A protein surface that mixes nonpolar and aromatic side chains with carboxylates and amides poses an awkward chemical problem. Covering the nonpolar groups is generally favorable, but doing so also strips water from their polar neighbors, which then need new partners. The CopG family transcriptional regulator / antitoxin EndoAI, from Bacillota, presents such a surface across its helices and loops, and here it is the target for a nanobody. All structures and binding outcomes described below come from computation, and none has been measured.

Target sequence: MVTLEQKLQQEVIGSCEIAEKEYGCNMTRFLETINRFGIVRTAQEIFRKGRTSDCFNKLVEARVLELTMEATIVKAQYAELFTDEEVNYCYDLLCEKGYY

Starting nanobody: QVQLVESGGGLVQAGGSLRLACIASGRTDSIKAMAWFRQAPGKEREFVAAIWLSDGRTYYGESVKGRFTISRDNAKNTVYLQMNRLKPEDTAVYFCAAQNLDIAIVRYPRVYQFWGQGTQVTVSS

Computed backbone of the complex, before any changes:
């Protein structure tokens, strides 16, 4: 059975692959970190440091923010994996960039 | 577009009960979550309760947990707020809200795109 964390991880990895192929993103380090520590730990470290996921600004410019980790994490199906504060960090950022 | 209409507000003595209803119309099949917020004079809007329409998960503000119950009737596009053991501090305008964005958080007003006009609840001592 695929866990909820594994489902999120698969979706984010799939989006990263599209970002690499279609938008020239370098996702190598991000994907390696996800492979080693899992998507939840990886995301929480990014939140703690006040950063964005790799290639975020390029994906903003290309108007394909749905490919970002941040836009994936805010989906309601993943709610139990993160605190409200962590989700709101992503949501605020997406609103600032006009995604929402 | 979604329209929300609240009903059931009024004056009640402390210790009493009220049941609020929120009827949604328009493109209701797009609604993912519905919530109640309240605002007392001079205070910030406060989260009361929310329900995800897909699976019925519920969330409550700490001040109302154990006293209020949110429920839904999907056939009528209606959510209810059963308010028991009411206190004077529950006095506020109660607003129904809905989101169609499938956002994981439910407690923040800014995740809701549609709002009703509000219904007054007054609890006398």
């Amino acid at each position: 059975m695929v866990t909820l964390e594994q489902k999120l991880q698969q979706e984010v990895i799939g989006s990263c692959e599209i970002a690499e192929k279609e938008y020239g993103c370098n996702m190598t380090r991000f994907l390696e970190t996800i492979n080693r520590f899992g998507i939840v730990r990886t995301a929480q470290e990014i939140f703690r440091k006040g950063r964005t996921s790799d290639c975020f600004n390029k994906l903003v410019e290309a108007r394909v923010l749905e490919l970002t980790m941040e836009a994936t994490i805010v989906k309601a199906q993943y709610a139990e994996l993160f605190t409200d504060e962590e989700v709101n960090y992503c949501y605020d950022l997406l609103c600032e960039k006009g995604y929402y | 577009q979604v329209q929300l209409v609240e009903s059931g507000g009024g004056l009640v003595q402390a210790g009493g009960s009220l049941r609020l209803a929120c009827i949604a119309s328009g493109r209701t099949d797009s609604i993912k979550a519905m919530a109640w917020f309240r605002q007392a004079p001079g205070k910030e809007r406060e989260f009361v309760a929310a329900i995800w329409l897909s699976d019925g998960r519920t969330y409550y503000g700490e001040s109302v947990k154990g006293r209020f119950t949110i429920s839904r009737d999907n056939a009528k596009n209606t959510v209810y707020l059963q308010m028991n053991r009411l206190k004077p501090e529950d006095t506020a305008v109660y607003f129904c809200a809905a989101q169609n964005l499938d956002i994981a958080i439910v407690r923040y007003p800014r995740v809701y795109q549609f709002w009703g006009q509000g219904t007054q609840v007054t609890v006398s001592s």

Numbering runs sequentially along each chain and follows no antibody scheme. Every mutation is in the binder, and each variant is compared with its parent, the best design so far. The starting design has no reliably predicted position on the target.

## Variant 1: positions 105 and 110

Two CDR3 mutations, I to V at position 105 and R to Y at position 110, together score below the parent. One shortens a branched side chain and the other trades a charge for an aromatic ring. Neither design is placed reliably, so contacts cannot explain the loss.

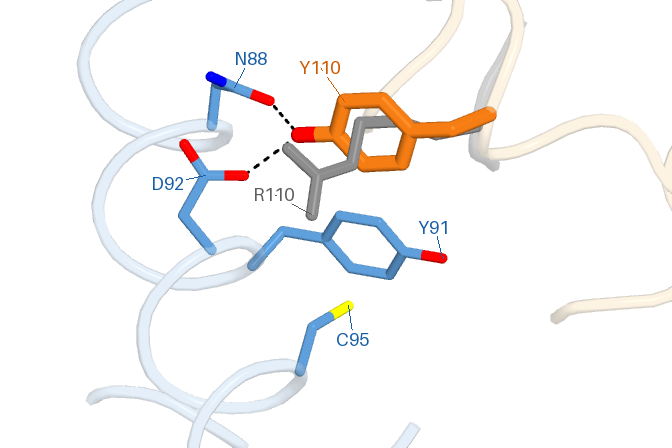
R to Y at position 110 is shown with target N88, Y91, D92 and C95, with the old side chain in gray, the new one in orange and target residues in blue. Only one of the repeated predictions is pictured each time, with dashes for its possible hydrogen bonds; a bond that most other predictions lack is treated as absent in the text.

## Variant 2: positions 57 and 103

Combining R to Q at position 57 in CDR2 with I to P at position 103 in CDR3 is computed to be unfavorable. A positive charge is removed and proline restricts the loop backbone, but the complex is too uncertain to implicate either change.

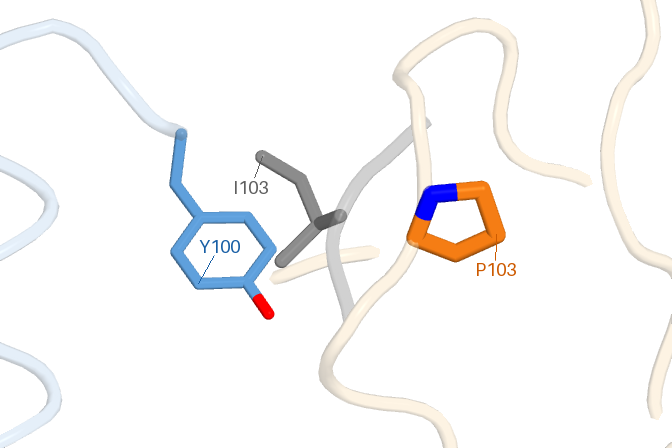
I to P at position 103 is shown with target Y100, the old binder laid onto the new pose.

## Variant 3: positions 57 and 110

With R to T at position 57 and R to Y at position 110, the binder is predicted to bind more weakly. Both arginines give way to neutral, hydroxyl-bearing residues. Lost charge may matter, although there are no dependable contacts to support that inference.

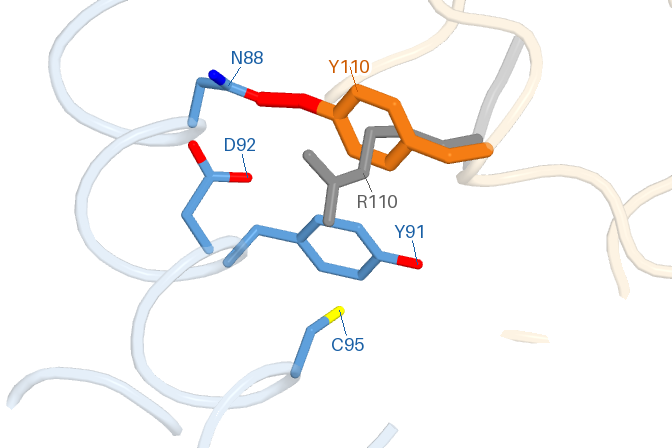
R to Y at position 110 is shown with target N88, Y91, D92 and C95.

## Variant 4: positions 102 and 103

D to E at position 102 and I to Y at position 103 give a predicted loss. These neighboring CDR3 side chains both grow, with the negative charge retained, and the binding geometry remains unresolved.

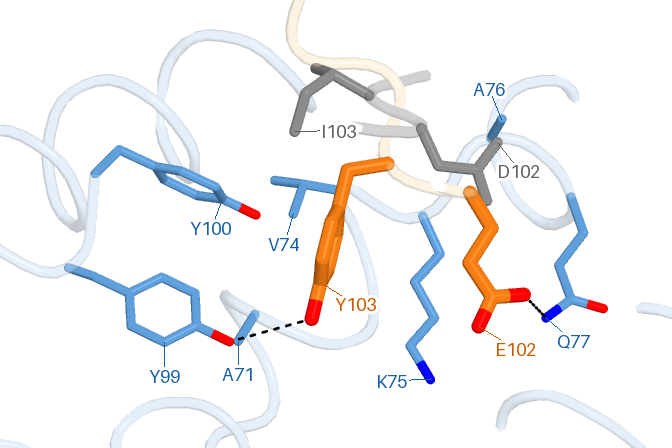
D to E at position 102 and I to Y at position 103 are shown with target residues including V74, K75, A76 and Y100.

## Variant 5: positions 103 and 105

The variant carrying I to P at position 103 and I to L at position 105 scores below the parent. Both positions stay nonpolar while changing shape, and no trustworthy interface emerges. This proline also appears in variant 2, but neither variant isolates it.

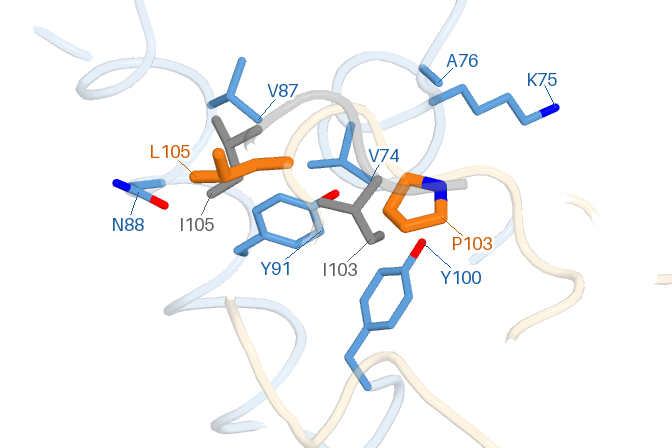
I to P at position 103 and I to L at position 105 are shown with target residues including V74, V87, N88 and Y91.

## Variant 6: position 104

On its own, A to F at position 104 is computed to be unfavorable. Adding a phenyl ring may crowd this part of CDR3, though the uncertain placement leaves that a conjecture.

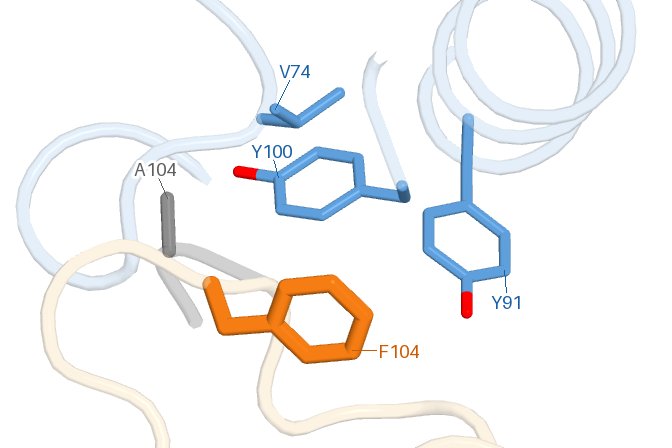
A to F at position 104 is shown with target V74, Y91 and Y100, the old binder laid onto the new pose.

## Variant 7: position 103

I to W at position 103 brings a predicted loss. As with tyrosine in variant 4, a larger aromatic surface here does not settle the binder on the target, and no reliable contacts reveal why.

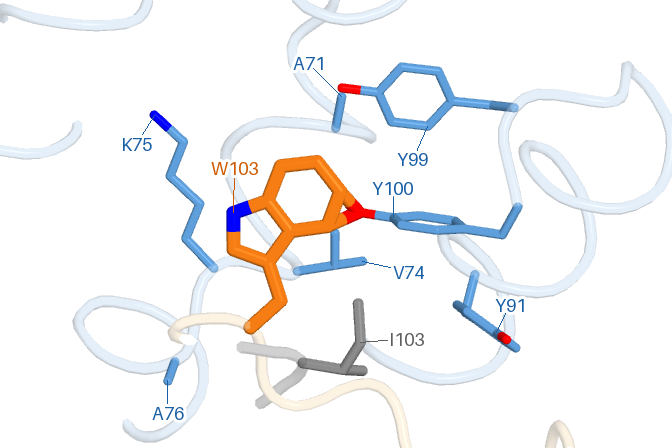
I to W at position 103 is shown with target residues including V74, Y91, Y99 and Y100.

## Variant 8: position 102

After D to Q at position 102, the binder is predicted to bind more weakly. A longer, neutral amide replaces the carboxylate, again without a defined interface. Together with variant 4, this tentatively suggests a preference for the short aspartate. The starting design remains the parent.

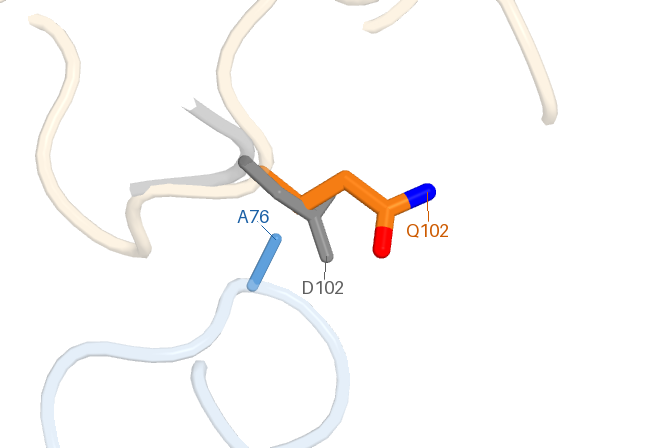
D to Q at position 102 is shown with target A76.

## Variant 9: positions 105 and 110

I to T at position 105 and R to K at position 110 produce a large predicted gain, and both are carried forward. The binder now adopts a defined position. Its T105 rests against target D84, V87 and N88 and hydrogen bonds to N88. Its K110 forms a salt bridge with target D92 and a backbone hydrogen bond to target Y91.

Threonine keeps the branching of isoleucine but adds a hydroxyl, which plausibly suits a helical patch where valine lies among polar residues. Lysine keeps the charge of arginine in a smaller end group. Because the mutations arrive together, neither can be credited alone.

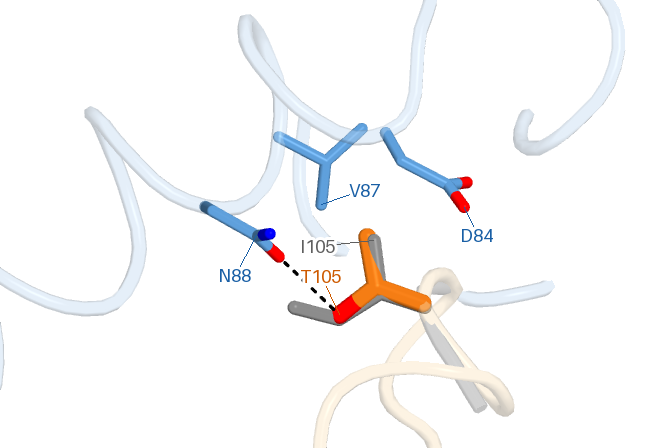
I to T at position 105 is shown with target D84, V87 and N88.

## Variant 10: positions 105 and 108

T to P at position 105, paired with Y to F at position 108, scores below the new parent. Of the threonine's contacts, P105 retains only that with target V87. In the parent, CDR3 residue Y108 lies against target N88, Y91 and D92 and hydrogen bonds to D92, whereas F108 touches D84 and N88.

Elsewhere, binder R57 gains a hydrogen bond to the target A76 backbone, binder K110 gains one to target N88, and binder R107 settles against target D84. These apparently do not make up for removing both hydroxyls and their hydrogen bonds.

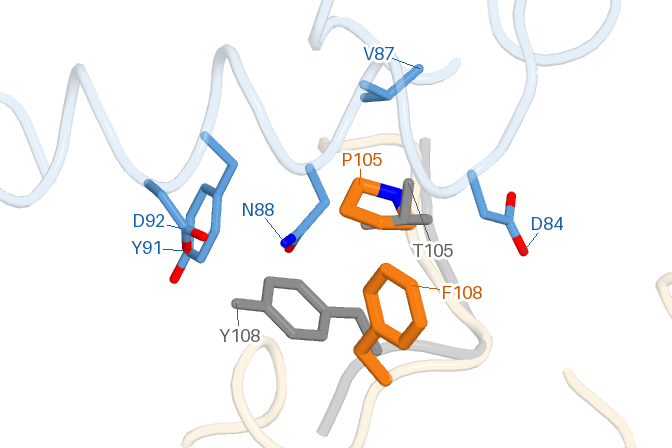
T to P at position 105 and Y to F at position 108 are shown with target D84, V87, N88, Y91 and D92.

## Variant 11: positions 101 and 108

L to R at position 101 and Y to K at position 108 are computed to be strongly unfavorable. The parent's L101, in CDR3, contacts target Y91 and Y100, and its Y108 also reaches Y91. The variant can no longer be placed reliably. Burying charges against these rings may cost too much desolvation, but the two effects cannot be separated.

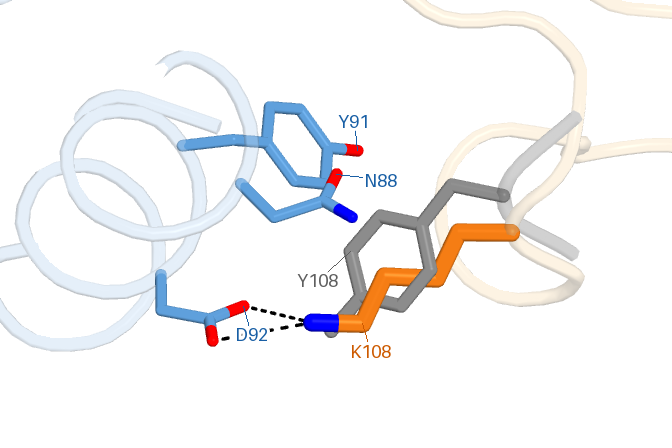
Y to K at position 108 is shown with target N88, Y91 and D92.

## Variant 12: positions 104 and 107

With A to F at position 104 and R to H at position 107, the design scores far below the parent and loses its defined interface. In the parent, A104 fits against target A79 and V87 while its backbone hydrogen bonds to that of target V74. Binder R107 only grazes target D84. Crowding at position 104 would fit both this result and variant 6, although the histidine may contribute.

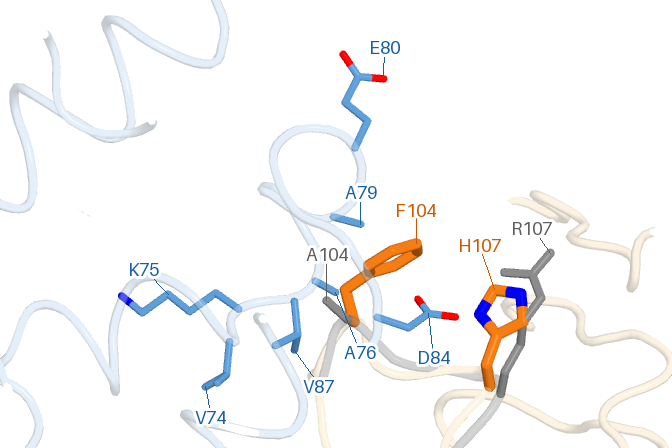
A to F at position 104 and R to H at position 107 are shown with target residues including V74, A79, D84 and V87.

## Variant 13: position 108

Y to R at position 108 gives a predicted loss. The arginine contacts and hydrogen bonds to target N88 and forms a salt bridge with D92, but lacks the tyrosine's contact with Y91. Binder K110 gains packing against target Y91 and C95, while binder T105 loses touch with target D84. These mixed changes offer no clear explanation, and they show that a new salt bridge need not improve a design.

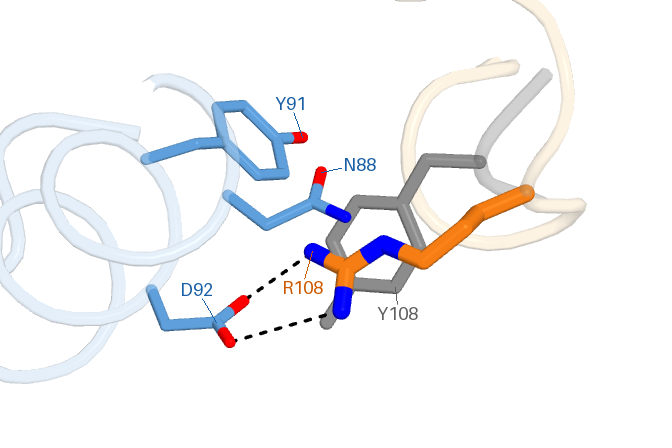
Y to R at position 108 is shown with target N88, Y91 and D92.

## Variant 14: positions 108 and 110

A binder with Y to R at position 108 and K to H at position 110 is predicted to bind much more weakly. Both parent residues engage target Y91 and D92, whereas the variant has no dependable placement. The milder loss in variant 13 points to position 110, where a shorter, mostly neutral histidine probably cannot maintain the salt bridge.

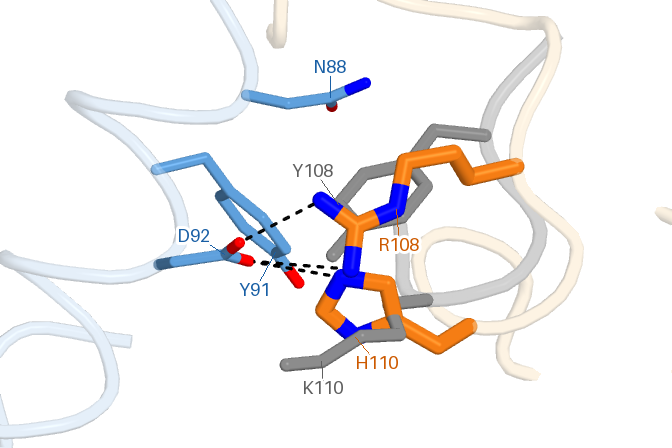
Y to R at position 108 and K to H at position 110 are shown with target N88, Y91 and D92.

## Variant 15: position 108

Y to W at position 108 causes a large predicted loss, and the binding geometry becomes uncertain. Tryptophan lacks the hydroxyl that tyrosine offers target D92, and its wider ring system may fit poorly beside target N88 and Y91. Aromatic character alone appears insufficient here.

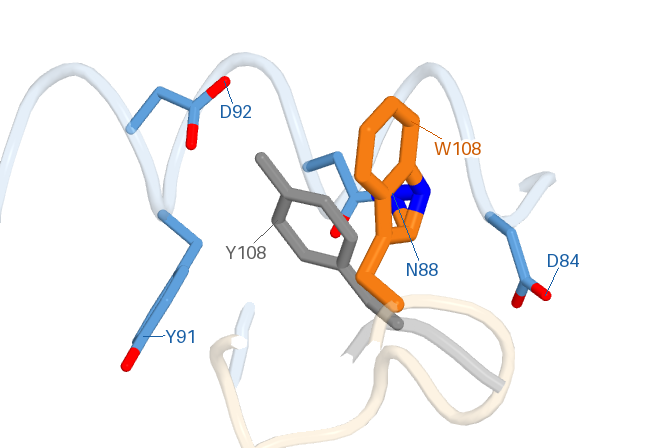
Y to W at position 108 is shown with target D84, N88, Y91 and D92.

## Variant 16: position 101

L to F at position 101 is computed to be favorable, and this variant becomes the parent. Leucine touches target Y91 and Y100, while phenylalanine contacts only Y100. A better fit between aromatic rings could outweigh the lost contact, though the contacts alone do not establish this.

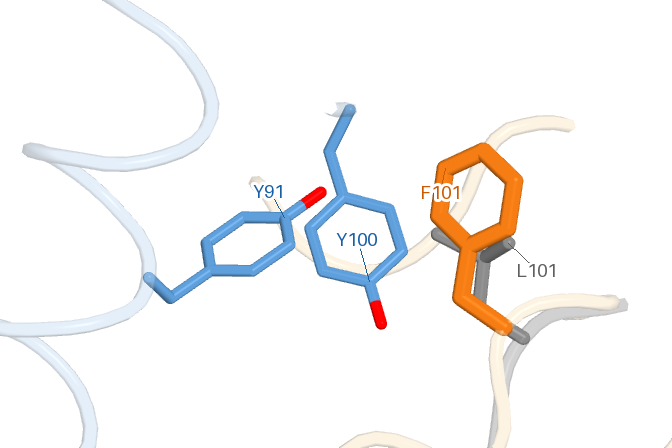
L to F at position 101 is shown with target Y91 and Y100.

## Variant 17: positions 99 and 108

Q to K at position 99 together with Y to R at position 108 scores above the parent, and both mutations are kept. Position 99, in CDR3, makes no persistent target contact before or after. R108 again gives up the tyrosine's contact with target Y91, hydrogen bonds to N88 and forms a salt bridge with D92. Binder D102 now lies against target K75, and its backbone hydrogen bond to the target A76 backbone gives way to one from its side chain.

The same arginine is unfavorable in variant 13, so its value seems to depend on context. K99, F101 or both may alter how the loop sits, but no variant distinguishes these possibilities.

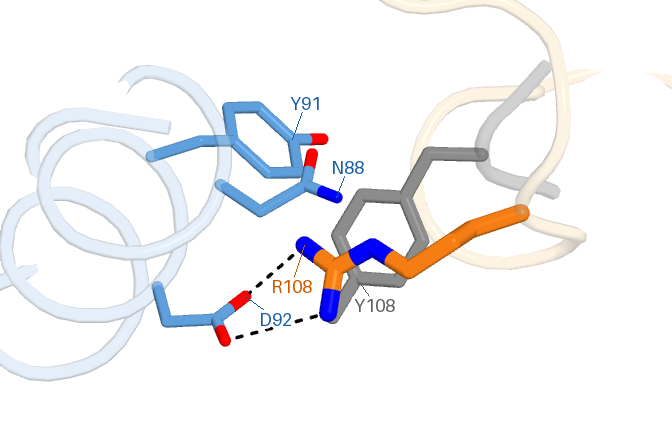
Y to R at position 108 is shown with target N88, Y91 and D92.

## What the predictions favor

Variant 17 is the best design overall. It carries K99, F101, T105, R108 and K110 and scores far above the start, with moderate confidence in its predicted interface.

Final sequence: QVQLVESGGGLVQAGGSLRLACIASGRTDSIKAMAWFRQAPGKEREFVAAIWLSDGRTYYGESVKGRFTISRDNAKNTVYLQMNRLKPEDTAVYFCAAKNFDIATVRRPKVYQFWGQGTQVTVSS

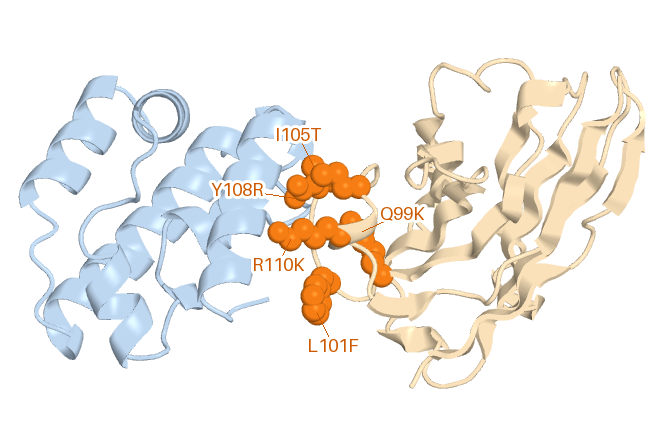
The final complex is shown with the target in pale blue, the binder in pale orange and side chains that differ from the start as orange spheres.

CDR3 carries nearly the whole modelled interface, assisted by W52 of CDR2 against target A76. The predictions favor nonpolar cover for the target's tyrosines: binder F101 meets Y100, binder I103 meets Y91 and Y100 as well as V74, and binder V111 meets Y91. They also favor keeping aspartate at position 102, beside the target's K75 and A76, and a small alanine at position 104, where the two backbones meet.

Along the target's helical surface, the preferred combination is threonine at position 105, hydrogen bonding to N88, and lysine at position 110, pairing with D92. Position 108 does best with a side chain that also bonds to D92: tyrosine, or arginine when K99 and F101 are present. The predictions argue against phenylalanine at 104, tryptophan at 103 or 108, histidine at 110, and the pairing of proline at 105 with phenylalanine at 108.